# Side-chain substitutions in a nanobody against a Pontibacter DUF4296 protein

The starting design was a 115-residue nanobody (VHH), modelled against a largely helical surface of a DUF4296 domain-containing protein from Pontibacter.

Target sequence: MIPQPKMVRILADIHTVEALIEQHVSYPDTALMVFNKEQADILEKHGVKQEEFKATYDYYLNHIAEMDKLYEIVVDTLSVRESKEQAAQGIQPQEQDPAPAGPVPPTVN

Starting nanobody: QLQLVESGGGLVQAGGSMRLSCAASRNLYDDIVGWHRQAPGKQRELVALIDGDSTGYADSVKGRFTISRDNTKNTVYLQMNSLKVEDTAVYYCAAIDPKELRSYWGQGTQVTVSS

Computed backbone of the complex, before any changes:
């Protein structure tokens, strides 16, 4: 089981890179290929194996109250990142709903 | 902060070849880099993408265009062969920095293919 703080950081990274890929890549097959590679690189950066991430994610799928709490933290994390990015550029922070629609499915076979 | 500058565009006859360059202010070793184009009155479309060892191409350019990277020069190339009038557009280089989770765009270079 991945500890909750690390799981939050992993999911925030995954949603951020997914949004960036969607902005740049309009072809679904190419976007999926890039996303699968970048998700694997994110897991490696955090020292987490694909099967460990899948097992932790499956746990949250079966414990909806804990999944809801986890994603409240993920959304807050994404909002803080957006505010820091705007401040670094000298822009007034604006409220932005990062709106991840739900859990990110595992990409393993 | 990443700066991208496209070069190599211009006028070319149909059937000709041209190479675009995207020079970066730092190494693009781990970046996801793409070439996009926008023809007049059209939406911007992805043409080619390189991410690590993986490449992707729009169906309209497969077999004619090749994306490549030279990490010693901080440069990504688009080799365009068998050019068609339909390839006429402004070509943009774009990069996604997966470590900073940000994207960057160049200002574009015009490619005009005459028949």
């Amino acid at each position: 089981m991945i500890p909750q703080p690390k799981m939050v950081r992993i999911l925030a990274d995954i949603h951020t890179v997914e949004a960036l890929i969607e902005q740049h890549v309009s072809y679904p097959d190419t976007a999926l290929m890039v996303f699968n590679k970048e998700q694997a690189d994110i897991l490696e950066k955090h020292g987490v194996k694909q099967e460990e991430f899948k097992a932790t994610y499956d746990y949250y799928l079966n414990h909806i109250a804990e999944m809801d709490k986890l994603y409240e933290i993920v959304v807050d994390t994404l909002s803080v990142r957006e505010s820091k990015e705007q401040a670094a550029q000298g822009i007034q922070p604006q409220e932005q709903d990062p709106a991840p629609a739900g859990p990110v499915p595992p990409t393993v076979n | 902060q990443l700066q991208l500058v496209e070069s190599g565009g211009g006028l070319v006859q149909a059937g000709g070849s041209m190479r675009l360059s995207c020079a970066a202010s730092r190494n693009l070793y781990d970046d996801i880099v793409g070439w996009h184009r926008q023809a007049p009155g059209k939406q911007r479309e992805l043409v080619a993408l390189i991410d690590g060892d993986s490449t992707g191409y729009a169906d309209s350019v497969k077999g004619r265009f090749t994306i490549s990277r030279d990490n010693t020069k901080n440069t990504v190339y688009l080799q365009m062969n068998s050019l068609k009038v339909e390839d006429t557009a402004v070509y943009y280089c774009a990069a996604i920095d997966p470590k900073e989770l940000r994207s960057y765009w160049g200002q574009g270079t015009q490619v005009t293919v005459s028949s």

Residues are numbered sequentially along each chain, not by an antibody scheme. In the binder's CDR3, I96 lay against target L20, I21 and H24, L101 met target D13 and T16, and R102 formed a salt bridge with target E85. Binder H36, S103 and W105 gathered around target H24, while binder L46 and A58 met Y27 in the adjoining target loop. Along the next target helix, binder I32 touched V34 and E38, binder S54 touched M33, and binder D51 paired with K37.

However plausible, the structures and binding effects described here are predictions, not measurements. Each mutant was made from and compared with the reference, meaning the best design up to that point.

## 1. P98F

P98F was predicted to strengthen binding greatly. The CDR3 proline had only grazed target E38, whereas phenylalanine lay against V17, I21, V34 and E38, probably covering a hydrophobic patch that proline could not reach. The pose shifted: binder V47 gained a backbone hydrogen bond to target Y27, and binder D51 lost its salt bridge to K37. This mutant became the reference.

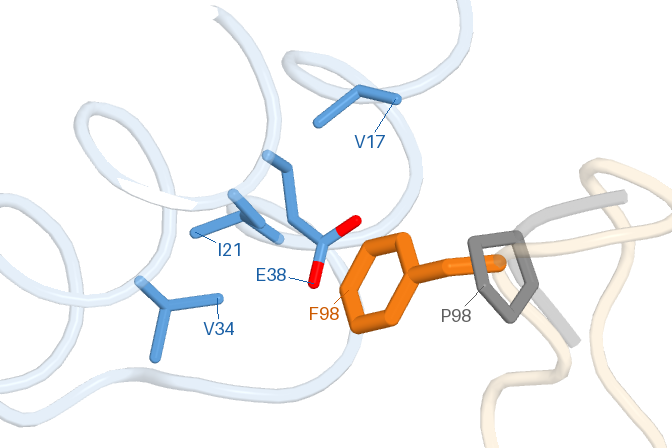
P98F beside target V17, I21, V34 and E38, with the old side chain in gray, the new one in orange and target residues in blue. Throughout, dashed lines are the polar contacts of just the one model drawn; the text follows the consensus of the predictions, so the two can differ.

## 2. I32F

Computed binding went down with I32F. In CDR1, isoleucine had touched target V34, and phenylalanine added H24 and V25. The binder moved, restoring its D51 salt bridge but losing the backbone hydrogen bonds from L46 and V47 to target Y27. That looser hold on the loop may have outweighed the new packing, and I32 stayed.

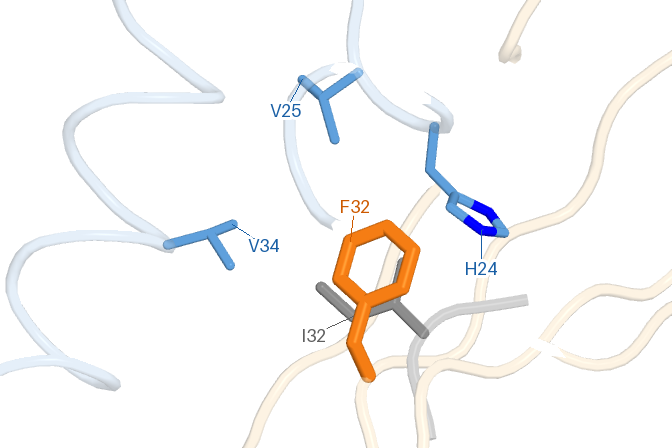
I32F with target H24, V25 and V34.

## 3. L101I

L101I was predicted to be deleterious and was dropped. Leucine at this CDR3 position had contacted target D13, and isoleucine also reached T16 and V17. The added contacts did not explain the loss, though branching next to the backbone may have suited the loop poorly.

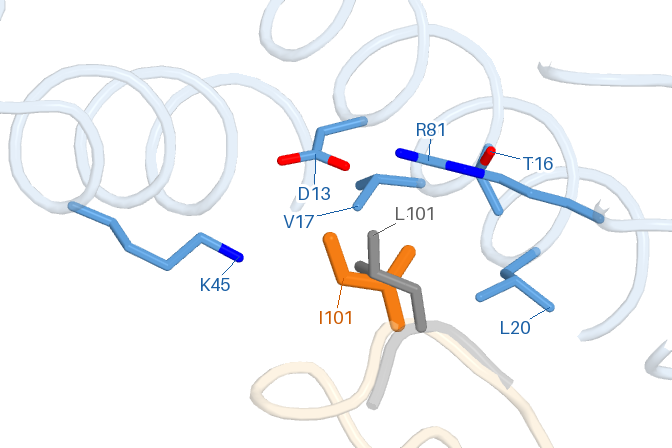
L101I near target D13, T16 and V17.

## 4. Y57L+L101Y

Y57L+L101Y brought a large predicted loss. Binder position 57, in CDR2, only brushed target Y27 before and after. Binder Y101 kept the contact with target D13, added T16 and V17, and hydrogen-bonded to K45. Tyrosine may have been too bulky there, or Y57 may have supported the nanobody's own structure, but the effects could not be separated. Neither substitution was kept.

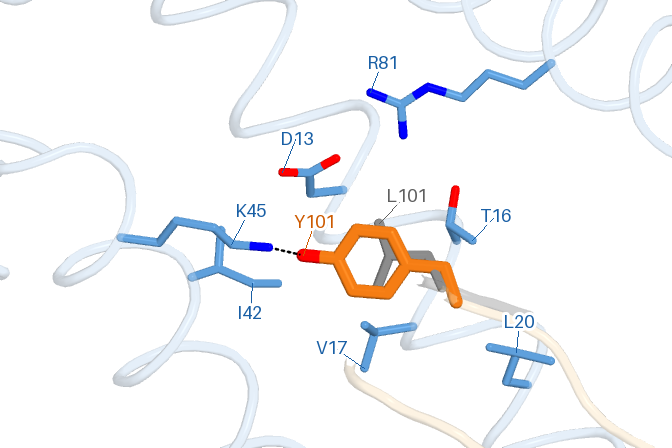
L101Y among target residues including D13, T16, V17 and K45.

## 5. F98M

The F98M mutant was expected to be a weaker binder. Methionine still touched target V17 and E38 but gave up I21 and V34, and in the shifted pose binder V47 and A58 lost their backbone hydrogen bonds to target Y27. A flexible chain seemed to span the patch less well than a broad, rigid ring, so F98 remained.

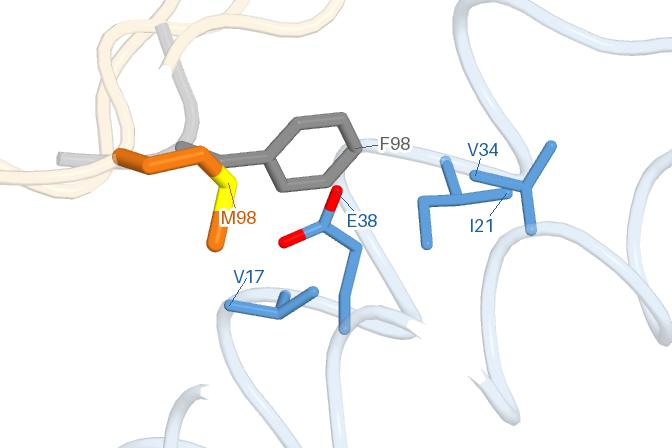
F98M with target V17, I21, V34 and E38.

## 6. I96F

With I96F, computed binding fell sharply. Isoleucine had rested against target L20 and H24, and the mutant could not be placed on the target with confidence, leaving no reliable new contacts to read. The ring was plausibly too large for this central site. The reference kept I96.

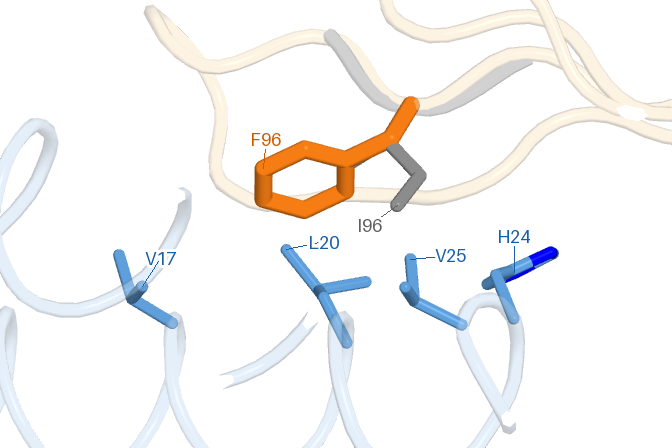
I96F laid onto the reference pose, with target V17, L20, H24 and V25.

## 7. D51Y

D51Y gave a predicted gain. The CDR2 aspartate, without its original salt bridge, had been making only slight contact with target V34. Tyrosine lay along M33, V34 and K37 and hydrogen-bonded to E38, while binder L49 gained contact with target Y27 and T30. The benefit probably came from covering the helix and replacing a negative charge near E38 with a hydrogen-bond donor. The reference now carried P98F+D51Y.

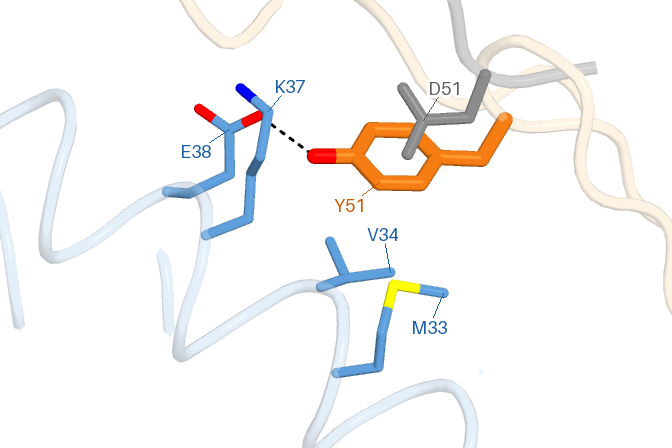
D51Y alongside target M33, V34, K37 and E38.

## 8. S103A

S103A was predicted to weaken binding. Alanine still touched target H24 but lacked the hydroxyl through which the CDR3 serine had hydrogen-bonded to it. Binder H36 also lost contact with H24, as did binder L49 with target V25. The histidine appeared to favor a polar partner, and S103 was retained.

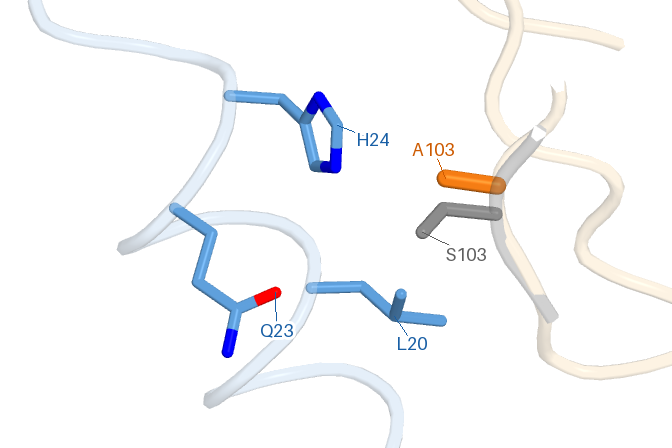
S103A with target L20, Q23 and H24.

## 9. A58M

A58M was predicted to be neutral. This CDR2 position kept its backbone hydrogen bond to target Y27, and methionine added side-chain contact with that residue as the pose shifted. The extra packing apparently offered little net benefit, so the reference was unchanged.

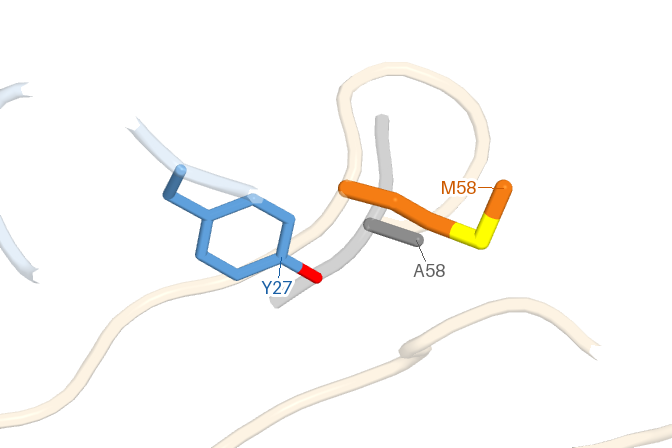
A58M beside target Y27.

## 10. Y57V+L101Y

Y57V+L101Y was expected to be a much weaker binder and was set aside. Like the tyrosine it replaced, binder V57 hardly reached target Y27. Binder L101 had touched target D13 and T16; Y101 added V17 and hydrogen bonds to D13 and K45. These contacts did not account for the result, and again either substitution could have been responsible.

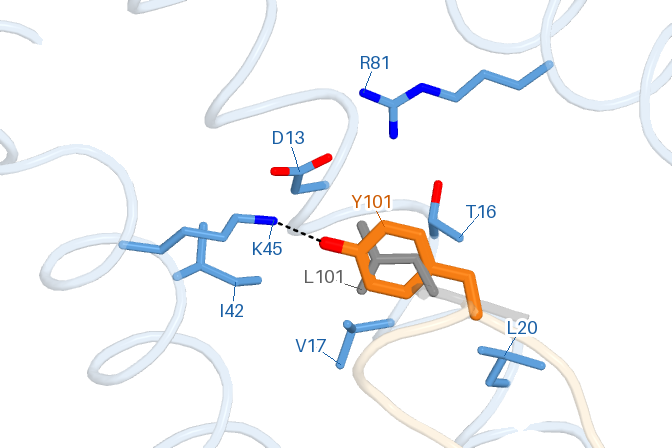
L101Y with nearby target residues, including D13, T16, V17 and K45.

## 11. A58L

Computed binding stayed about level with A58L. Leucine preserved the backbone hydrogen bond to target Y27 and added nothing further, consistent with a position that worked mainly through its main chain. A58 stayed in the reference.

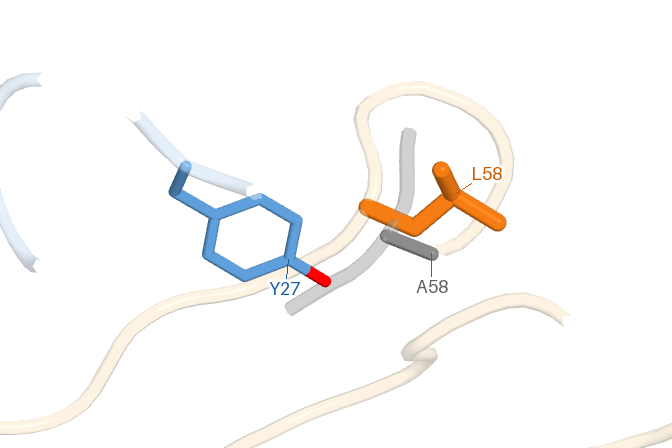
A58L beside target Y27.

## 12. A95L

A95L was predicted to be beneficial and joined the reference. Alanine at the base of CDR3 had made no consistent target contact, and leucine only skimmed H24, although binder I32 gained contact with target V25. With so little direct contact, the effect may have been indirect, through the positioning of neighboring binder side chains.

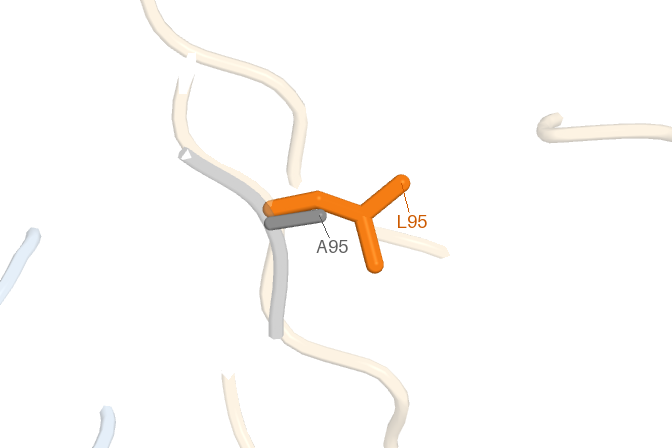
A95L, with no target residue close enough to be drawn.

## 13. L101I

In this newer background, L101I again produced a predicted loss. Leucine had touched target D13 and T16, and isoleucine added V17. Because the two are isomers, the repeated result suggested that shape mattered here more than reaching additional residues. L101 was kept.

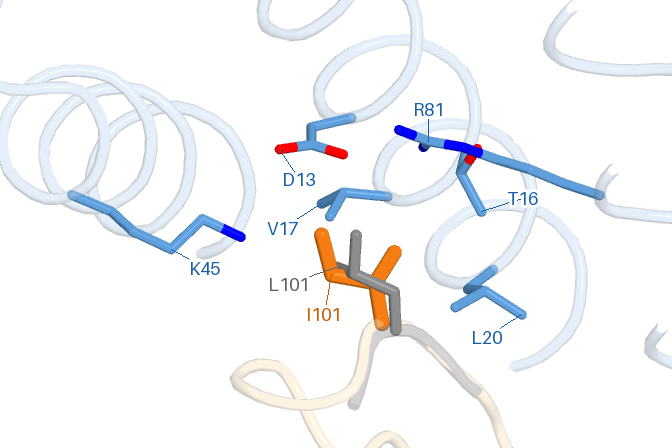
L101I with target residues including D13, T16 and V17.

## 14. I32F+L95A

Computed binding went up with I32F+L95A, which became the reference. Binder F32 touched target V25 and V34, as isoleucine had, and the restored A95 had no lasting target contact. Some contacts elsewhere disappeared, including the backbone hydrogen bond from binder V47 to target Y27, so the contacts alone did not explain the gain.

This design differed from mutant 7 only by I32F, and it outranked mutant 12, which had itself outranked mutant 7. I32F was therefore predicted to help alongside Y51, despite its predicted cost alongside D51 in mutant 2. Perhaps Y51 steadied a pose that could accommodate the ring.

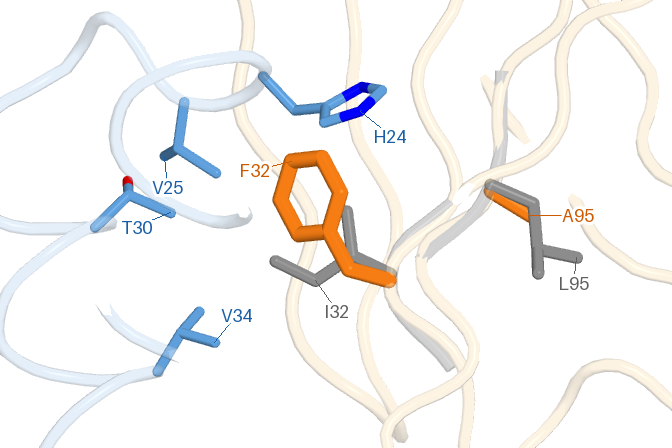
I32F+L95A with target H24, V25, T30 and V34.

## 15. Y51M

Y51M was predicted to weaken binding greatly. Methionine kept contact with target V34 and K37 but lost M33 and the hydrogen bond to E38. Hydrophobic character alone seemed insufficient, though the roles of the ring and its hydroxyl could not be told apart. Y51 remained.

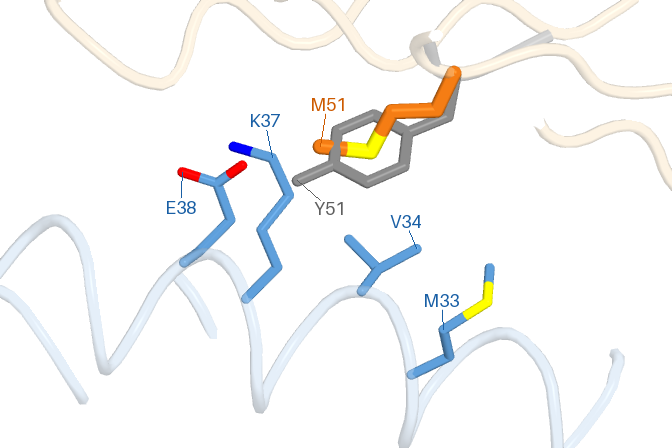
Y51M with target M33, V34, K37 and E38.

## 16. Y51P

A large predicted loss followed Y51P, which was also discarded. Proline touched only target M33, giving up V34, K37 and the hydrogen bond to E38. Its short ring probably could not cover the helix, and its constrained backbone may have distorted CDR2.

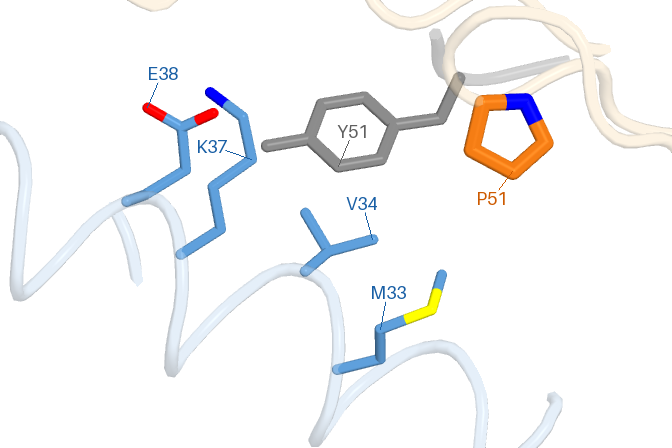
Y51P alongside target M33, V34, K37 and E38.

## 17. R102K

R102K left computed binding essentially unchanged. Lysine reproduced both the packing and the salt bridge that the CDR3 arginine had made with target E85, suggesting that either long, positive side chain could serve. The reference kept R102.

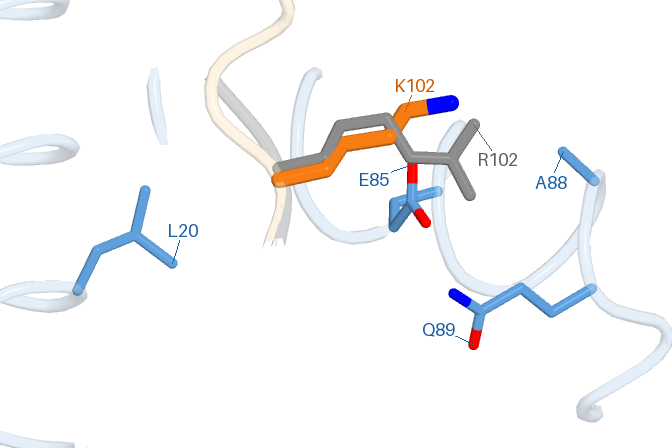
R102K with target L20, E85, A88 and Q89.

## 18. I96N

I96N was predicted to be strongly deleterious and was not kept. Isoleucine had sat against target L20 and H24, whereas the mutant had no dependable bound arrangement. Asparagine is similar in size but polar. Taken with I96F, this suggested a site that needed both hydrophobicity and moderate bulk.

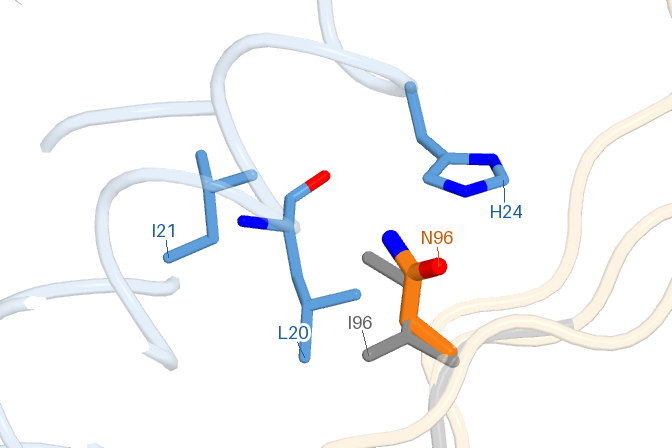
I96N laid onto the reference pose, with target L20, I21 and H24.

## 19. A58F

The A58F mutant was expected to bind about as well as the reference and did not replace it. Phenylalanine kept the backbone hydrogen bond to target Y27 and also leaned against that residue. As with methionine, added side-chain contact here seemed to matter little.

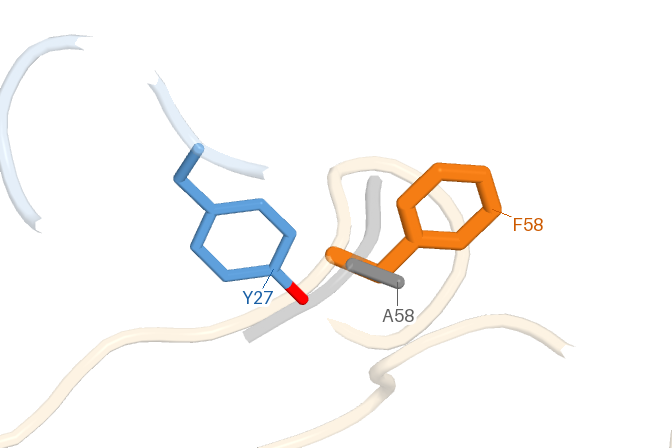
A58F beside target Y27.

## The best design and what the target favored

The best design was mutant 14, which carried I32F+D51Y+P98F and was predicted to bind far more strongly than the start. Its interface was modelled with confidence.

Final nanobody: QLQLVESGGGLVQAGGSMRLSCAASRNLYDDFVGWHRQAPGKQRELVALIYGDSTGYADSVKGRFTISRDNTKNTVYLQMNSLKVEDTAVYYCAAIDFKELRSYWGQGTQVTVSS

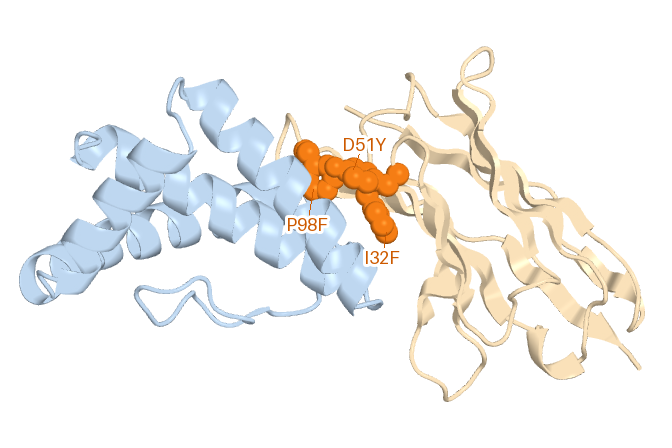
The whole final complex, with the target in pale blue, the binder in pale orange and the side chains that differ from the start as orange spheres.

The predictions favored aromatic side chains over the target surface around V34. Binder position 98 did best with phenylalanine spanning target V17, I21, V34 and E38, and position 51 with tyrosine covering target M33, V34 and K37 while hydrogen-bonding to E38. Phenylalanine at binder position 32, against target V25 and V34, was favored only once Y51 was present.

Around target H24, the predictions favored a medium-sized aliphatic residue, isoleucine, at binder position 96 and a hydrogen-bonding serine at 103. Leucine was preferred at binder position 101, facing target D13 and T16, and either arginine or lysine at 102 paired with target E85. Target Y27 was held by backbone hydrogen bonds from binder L46 and A58, and larger side chains at 58 were tolerated without predicted benefit.

The changes to avoid, by these predictions, were an aromatic or polar residue at binder position 96, loss of the aromatic ring at 51 or 98, loss of the hydroxyl at 103, isoleucine at 101, and tyrosine at 101 combined with an aliphatic residue at 57. Added contacts alone were a poor guide to predicted binding, which seemed to depend on each side chain's shape and polarity suiting its site.